Designing a nanobody against a DUF3887 domain-containing protein

The target is a DUF3887 domain-containing protein from Sphingomonas.

Target sequence: MRLGLIAVAALTMTTAATGQTAEQGQYASQLRTMLTAVAGGTCPEALMGEGLLKACREQLPQMAPAIKAAGAIQSVKLDKAQDANGQRYEKYTVSFASGKPSTWVIGGLKDGRFEAVYSLGD

Starting nanobody, numbered sequentially along the chain: DVQLVESGGGLVQPGGSLRLSCAASGFTLSSYATGWFRQAPGKEREFIGAIQKGDGTTYYAVSEKGRFTISRDNSKNTLYLQMNSLRPEDTAVYYCAAIYLGGIFRPPASAYQYWGQGTLVTVSS

Structure prediction before any mutation:
């Protein structure tokens, strides 16, 4: 679908919340930021709701070295967007320089902060 | 077949203690992240806390004030919830649940793959 061919100024100003945001993903940059911060030994408070932040801090000694060992993030590609209980969740394939891709889910955005981030086993 | 079976619920006085058990069959509990949820009448299911696969790192809901402790006995394939200083507000059906993860911060309840039937805890005032 070609969004740029409609000669309407509103299409040149498209932001999240169009009918295409579910397929393009809204949370890729925030997921990258979270994983990068955790690899560096911090839980980014600006992106994490209270529950997620507490979980991140409690798990940080285990998670930080694991994500750091995976290496630089090479890509964050949307697999699927889904609504559950009135909250949006997005599933991504994250490719790391040193390992096989892993699947991450991010969602539960509330007041600019996420309530859920988790990796799936594979 | 995979099963989770909670037990240990019942009637307890305010200030009392209760230990819930969750016996797993059909899979090895320590290969999953496992946790406890509760649902009071008319409320949404609430996360209490969970224990990671493998090394058993625990994490708890923000609302948890240190009264509840999660543990796992791998030799019995059983998850526990020790609840102390119980209050009438703790009255709920308590559920254990399991999710297979590669690594994690906090999955929502909807992501958990296996659930027990629940056990009722009533704290009478």

All structures and binding effects described here are computed estimates, and it would take experiments to confirm them.

What does I104Y/R106Y, a pair of substitutions in the binder's CDR3 loop, do? It is predicted to bind much better, and it becomes the parent, the design on which further rounds build. Binder I104 only grazes target Q59 and M63, whereas the larger tyrosine rests against M63 and A66 on a target helix. Binder Y106 keeps the arginine's contacts with target G51, L52, A55 and V117, but gives up a hydrogen bond to the backbone of E115. Better coverage of a nonpolar patch may explain the gain, though this round does not separate the two substitutions.

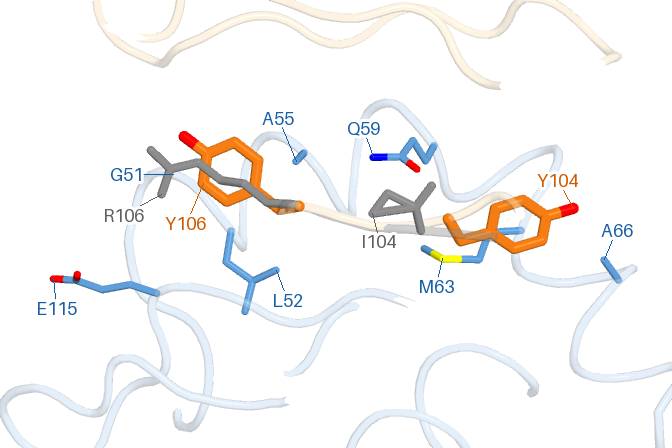
I104Y/R106Y near target G51, L52, M63 and A66, with old side chains in gray, new ones in orange and target residues in blue. Each close-up shows one of several predicted models, with close polar atoms joined by dashes; the text goes by what most predictions agree on, which may be fewer bonds.

How does Y104F/Y106R compare? It is expected to reduce affinity, so the parent stays. The restored arginine forms a salt bridge with target E115, but binder F104 loses the tyrosine's contact with target A66 and only brushes M63. The new charge pair apparently does not make up for the looser packing.

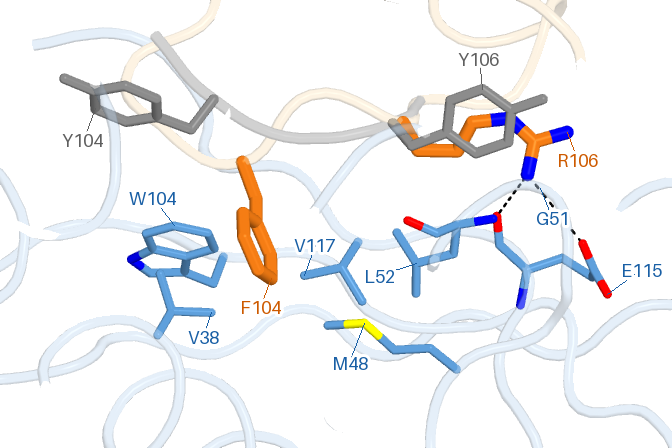
Y104F/Y106R with target M48, L52, W104, E115 and V117.

What happens when L101A shortens a CDR3 side chain? Predicted binding is sharply reduced, and the parent is kept. Binder L101 lies against the ring of target Y118, and with alanine there the nanobody has no reliably modelled position on the target. A methyl group probably cannot replace the leucine's hydrophobic contact in this version of the loop.

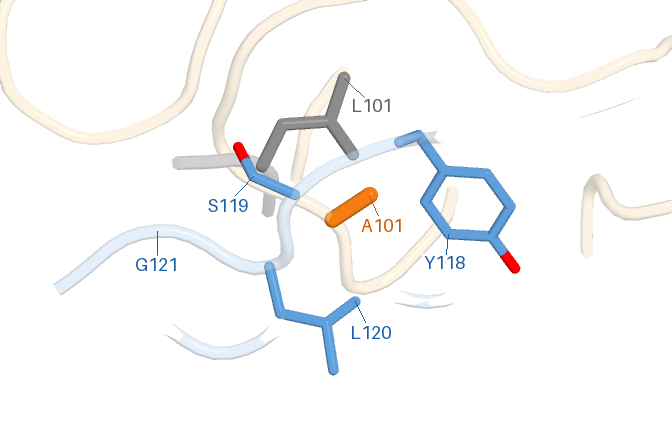
L101A beside target Y118, S119, L120 and G121.

And what about L101A/G102S/Y106R? This combination is predicted to be helpful and becomes the parent. Binder A101 makes little contact, but S102 keeps a backbone pairing with target S119 and adds a hydrogen bond to it through the serine hydroxyl. Binder R106 meets the same target residues as the tyrosine did. The serine may anchor the loop well enough to spare the leucine, although it is never tested alone. Evidently the effect of L101A depends on the residues around it.

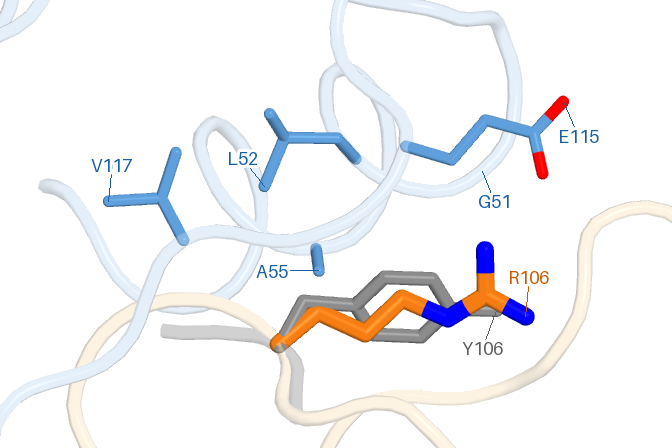
Y106R with target G51, L52, A55, E115 and V117.

What does T57I do in CDR2? It is expected to enhance affinity and is carried forward. The threonine's hydrogen bond to target Q62 disappears, while the isoleucine still leans on target Q59. Binder Q52 now bonds to Q62 instead, and binder F105 reaches target L35, though binder R106 loses touch with target L52 and A55. The benefit may come from this resettling of the interface as much as from the isoleucine itself.

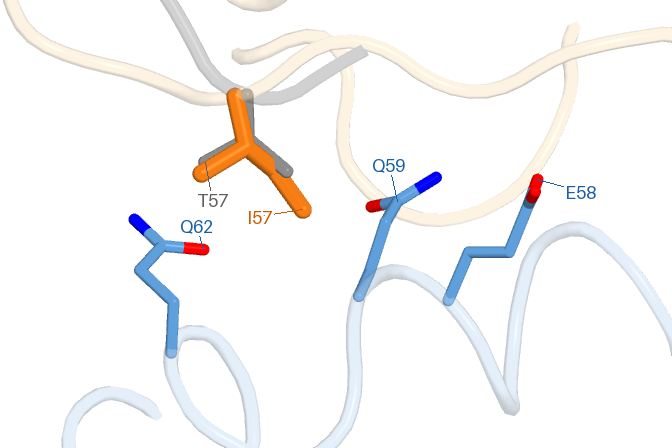
T57I next to target E58, Q59 and Q62.

How does CDR3 respond to R106G/A111V/Q113E? The set is predicted to be very harmful and is dropped. In the parent, binder R106 pairs its backbone with target V117, binder A111 sits against target Y118, and binder Q113 has no consistent partner. The variant gives no dependable model of the complex. Glycine could loosen the loop and valine could crowd Y118, but the blame cannot be assigned.

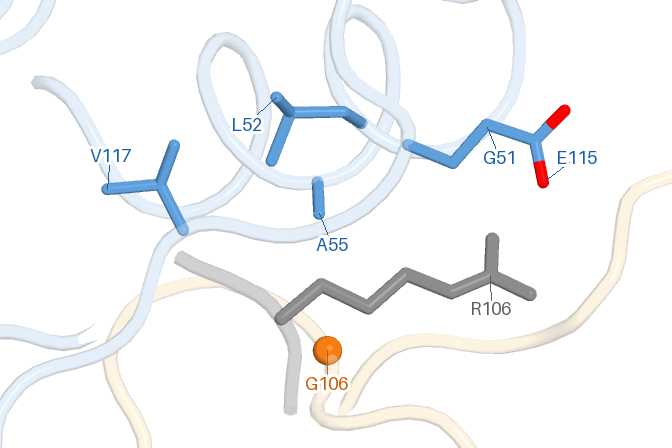
R106G with target G51, L52, A55, E115 and V117.

What if Y59H puts a smaller ring in CDR2? The variant is predicted to bind worse, so the tyrosine stays. Histidine covers the same helical patch of target A55, E58 and Q59, and even adds a hydrogen bond to Q59, while binder Q52 loses its bond to target Q62. With both gains and losses, the contacts do not clearly explain the result.

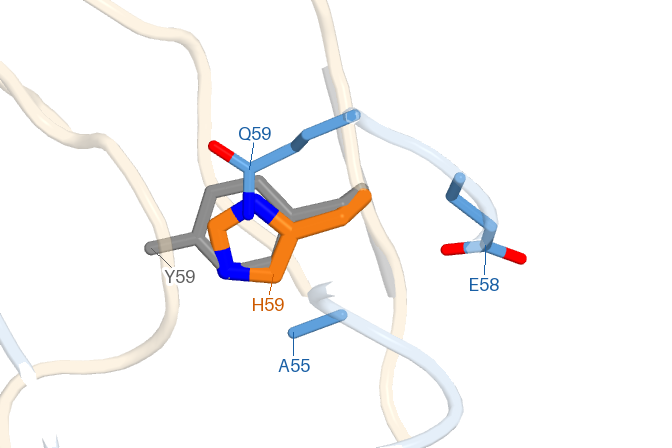
Y59H against target A55, E58 and Q59.

What is the effect of P108K in CDR3? It is expected to hurt badly and is not kept. The proline nestles among target Y89, A116 and Y118, and with lysine no convincing bound arrangement emerges. A long, charged side chain is probably a poor match for this largely aromatic surface, and the loop also loses the stiffness that proline supplies.

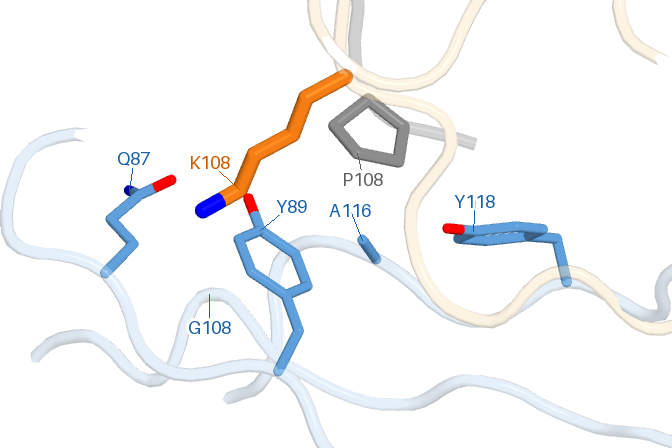
P108K laid onto the parent's pose, near target Y89, A116 and Y118.

How does R106F/P108G fare? Predicted binding is greatly reduced, and the parent stands. The complex is too uncertain to show whether binder F106 preserves the arginine's contacts with target G51 and V117. Glycine removes the proline ring that faced target Y89 and Y118, so the result fits a need for P108, though the phenylalanine may contribute to the loss.

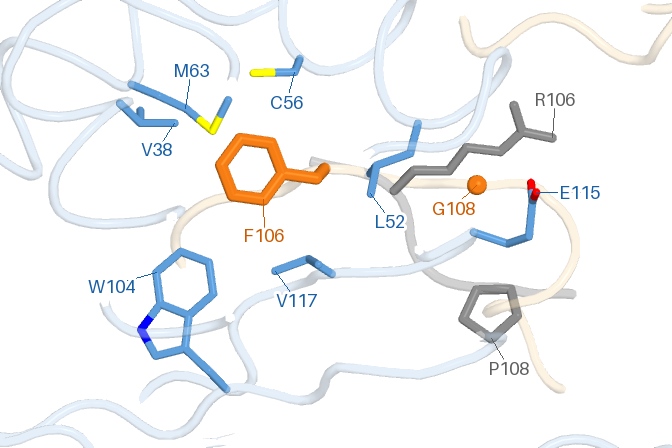
R106F/P108G with target L52, M63, W104, E115 and V117.

What follows from reversing a CDR2 charge with K53E? It is expected to reduce affinity substantially, and the lysine is retained. Binder K53 only skims target G121 and D122, and the glutamate finds no stable contact. Binder Q52 also loses its bond to target Q62, and binder F105 its contact with target L35. Repulsion from the acidic D122 is a plausible cause, since charges can interact without touching.

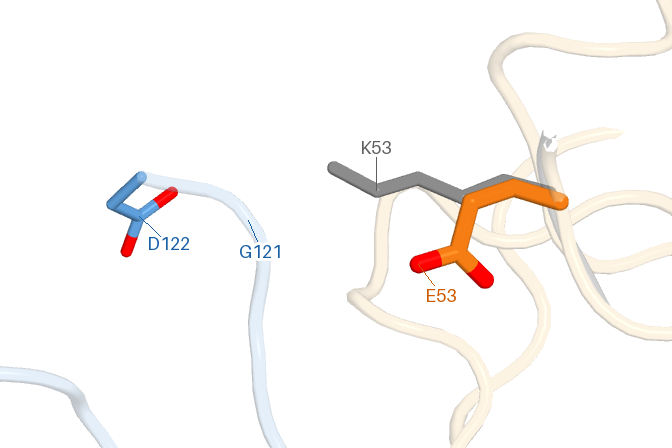
K53E near target G121 and D122.

What about Y104L/R106G? This pair is predicted to bind far worse and is set aside, with no trustworthy placement on the target. It removes both the ring that covers target M63, A66 and W104 and the side chain that touches target G51. Lost packing and a floppier CDR3 could each play a part.

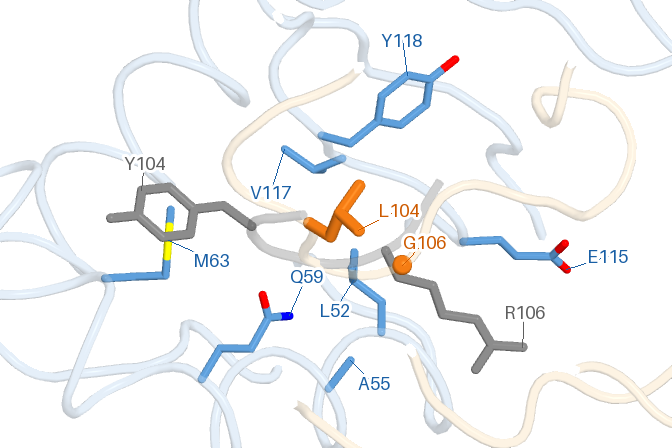
Y104L/R106G with target L52, A55, Q59, M63 and V117.

What does Y104F do by itself? It is predicted to be strongly harmful, so the parent keeps its tyrosine. Only a hydroxyl is removed, yet the ring leaves target A66 and W104 and makes just glancing contact with M63. New hydrogen bonds from binder S102 to the backbone of target G121 and D122 do not compensate. The hydroxyl has no identified bonding partner on the target, so it may instead influence how the ring sits.

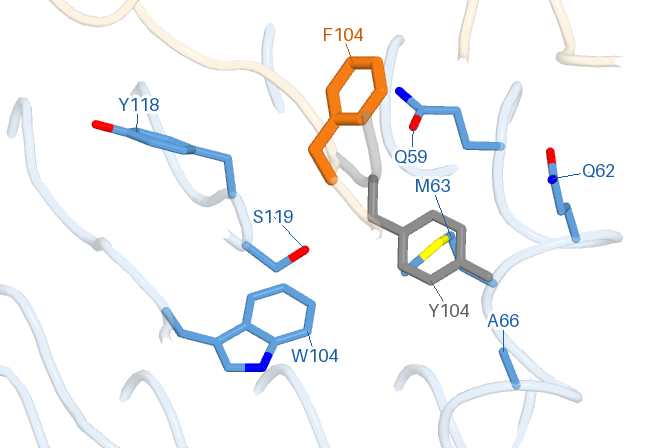
Y104F among target Q59, M63, A66, W104 and Y118.

And if Y104T puts a small polar residue there? Predicted binding is reduced, and the substitution is not adopted. Threonine makes a backbone hydrogen bond to target Q59 but gives up the packing against M63, A66 and W104. Next door, binder F105 loses target L35 and M48. A hydroxyl on a short side chain seems unable to stand in for the tyrosine.

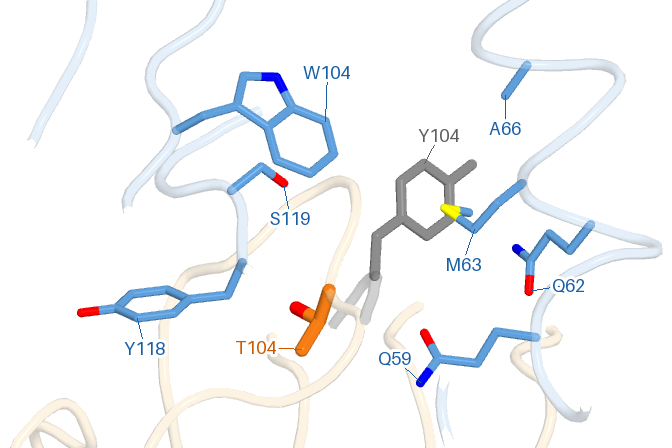
Y104T among target Q59, Q62, M63, A66 and W104.

How does K53D/Y59K/F105R change things? It is expected to hurt severely and is discarded, as the modelling yields no credible complex. Binder F105 normally fills a hydrophobic pocket that includes target V38, L52, M63 and V117, where burying an arginine should be costly. The other substitutions put an acid near target D122 and strip a ring from the helix around target A55, so all three are suspects.

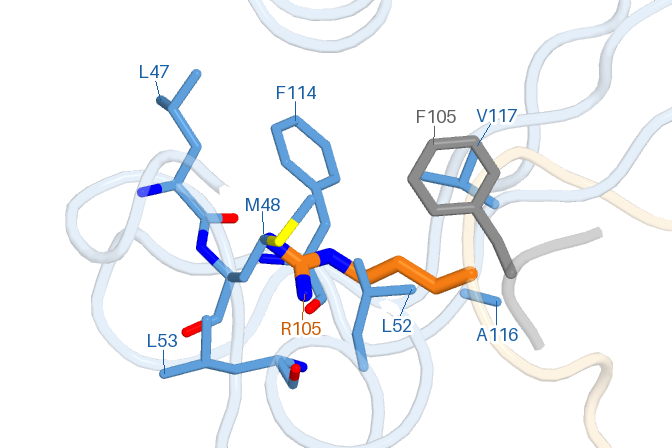
F105R laid onto the parent's pose, near target M48, L52, F114 and V117.

What comes of Q52T/K53R/Y104F? The variant is predicted to bind much worse, leaving the parent in place. Binder R53 gains a salt bridge with target D122, but binder T52 merely rests on target Q59, losing the glutamine's hydrogen bonds to Q59 and Q62. Binder F104 this time settles against target V38, C56, Q59, M63 and W104, still without A66. The losses seem to outweigh these attractive new contacts, although no single cause is isolated.

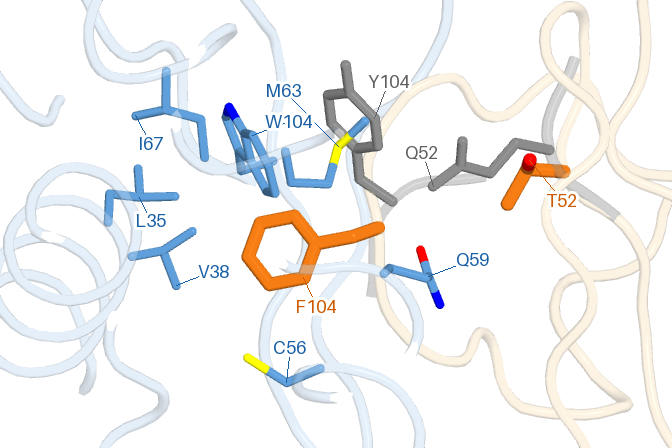
Q52T/Y104F with target V38, C56, Q59, M63 and W104.

Where does Y59F/Y100K lead? Predicted binding is heavily reduced, and neither substitution is kept. In the parent, binder Y59 lies along target A55, E58 and Q59, while binder Y100 touches target G121 and pairs with its backbone. The variant's binding mode is unresolved, so the contacts cannot tell us whether the missing hydroxyl or the new lysine matters more.

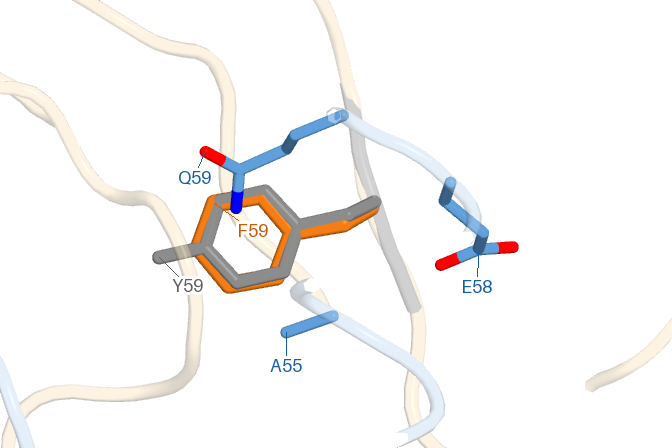
Y59F laid onto the parent's pose, beside target A55, E58 and Q59.

What does Y104S do? It is expected to reduce affinity greatly, and the parent is unchanged. Like threonine, serine bonds through its backbone to target Q59 but leaves M63, A66 and W104 without the ring, and binder F105 again loses target L35 and M48. Serine offers even less nonpolar surface than threonine, which may add to the cost, though the phenylalanine result shows that bulk alone is not enough.

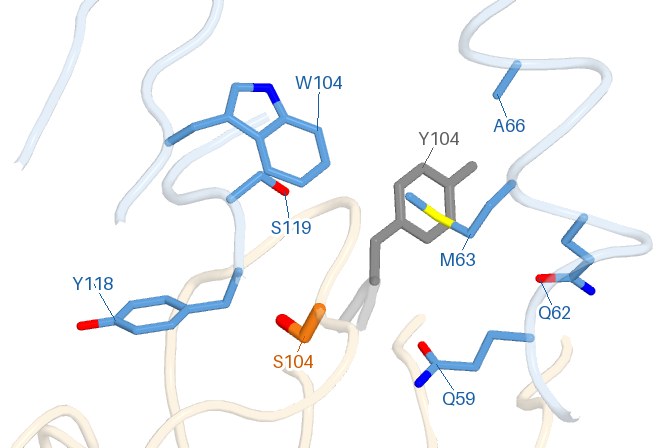
Y104S among target Q59, Q62, M63, A66 and W104.

The best design overall carries T57I/L101A/G102S/I104Y and is predicted to bind much better than the start, with a confidently modelled interface.

Its sequence is: DVQLVESGGGLVQPGGSLRLSCAASGFTLSSYATGWFRQAPGKEREFIGAIQKGDGITYYAVSEKGRFTISRDNSKNTLYLQMNSLRPEDTAVYYCAAIYASGYFRPPASAYQYWGQGTLVTVSS

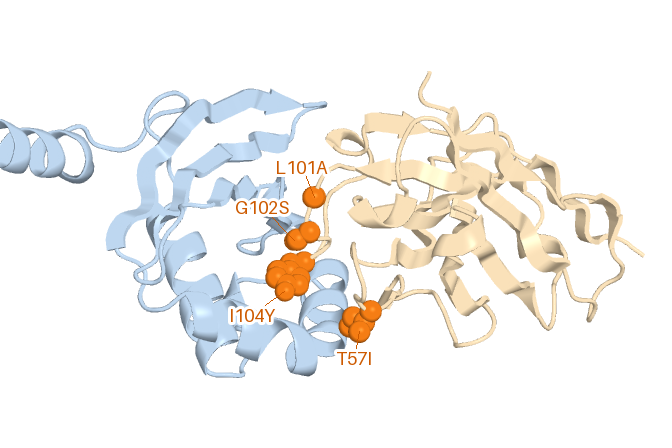
The whole final complex, with the target in pale blue, the binder in pale orange and the side chains that differ from the start as orange spheres.

So what does this target want from a binder? The predictions favor an aromatic pair in CDR3: F105 in the hydrophobic pocket between the target's helices and strands, and Y104 against target M63, A66 and W104. The evidence is firmest at binder position 104, where phenylalanine, threonine and serine each fall short of tyrosine as single substitutions.

They also favor backbone pairing from binder Y100, S102 and R106 to target G121, S119 and V117, respectively, with the compact P107, P108 and A111 of the binder gathered around target Y118. Binder position 106 can hold arginine or tyrosine, while alanine at 101 is accepted only alongside G102S/Y106R. In CDR2, the preferred residues are a hydrogen-bonding glutamine at 52, lysine at 53 near target D122, and isoleucine at 57 and tyrosine at 59 against the helix bearing target Q59.

The predictions argue against an acid at binder position 53, histidine at 59 and loss of the proline at 108. A charge at 105 and glycine at 106 also look risky, though both appear only in combination with other substitutions. An added hydrogen bond or salt bridge is seldom predicted to pay off here when it comes at the cost of the packing around binder Y104 and F105.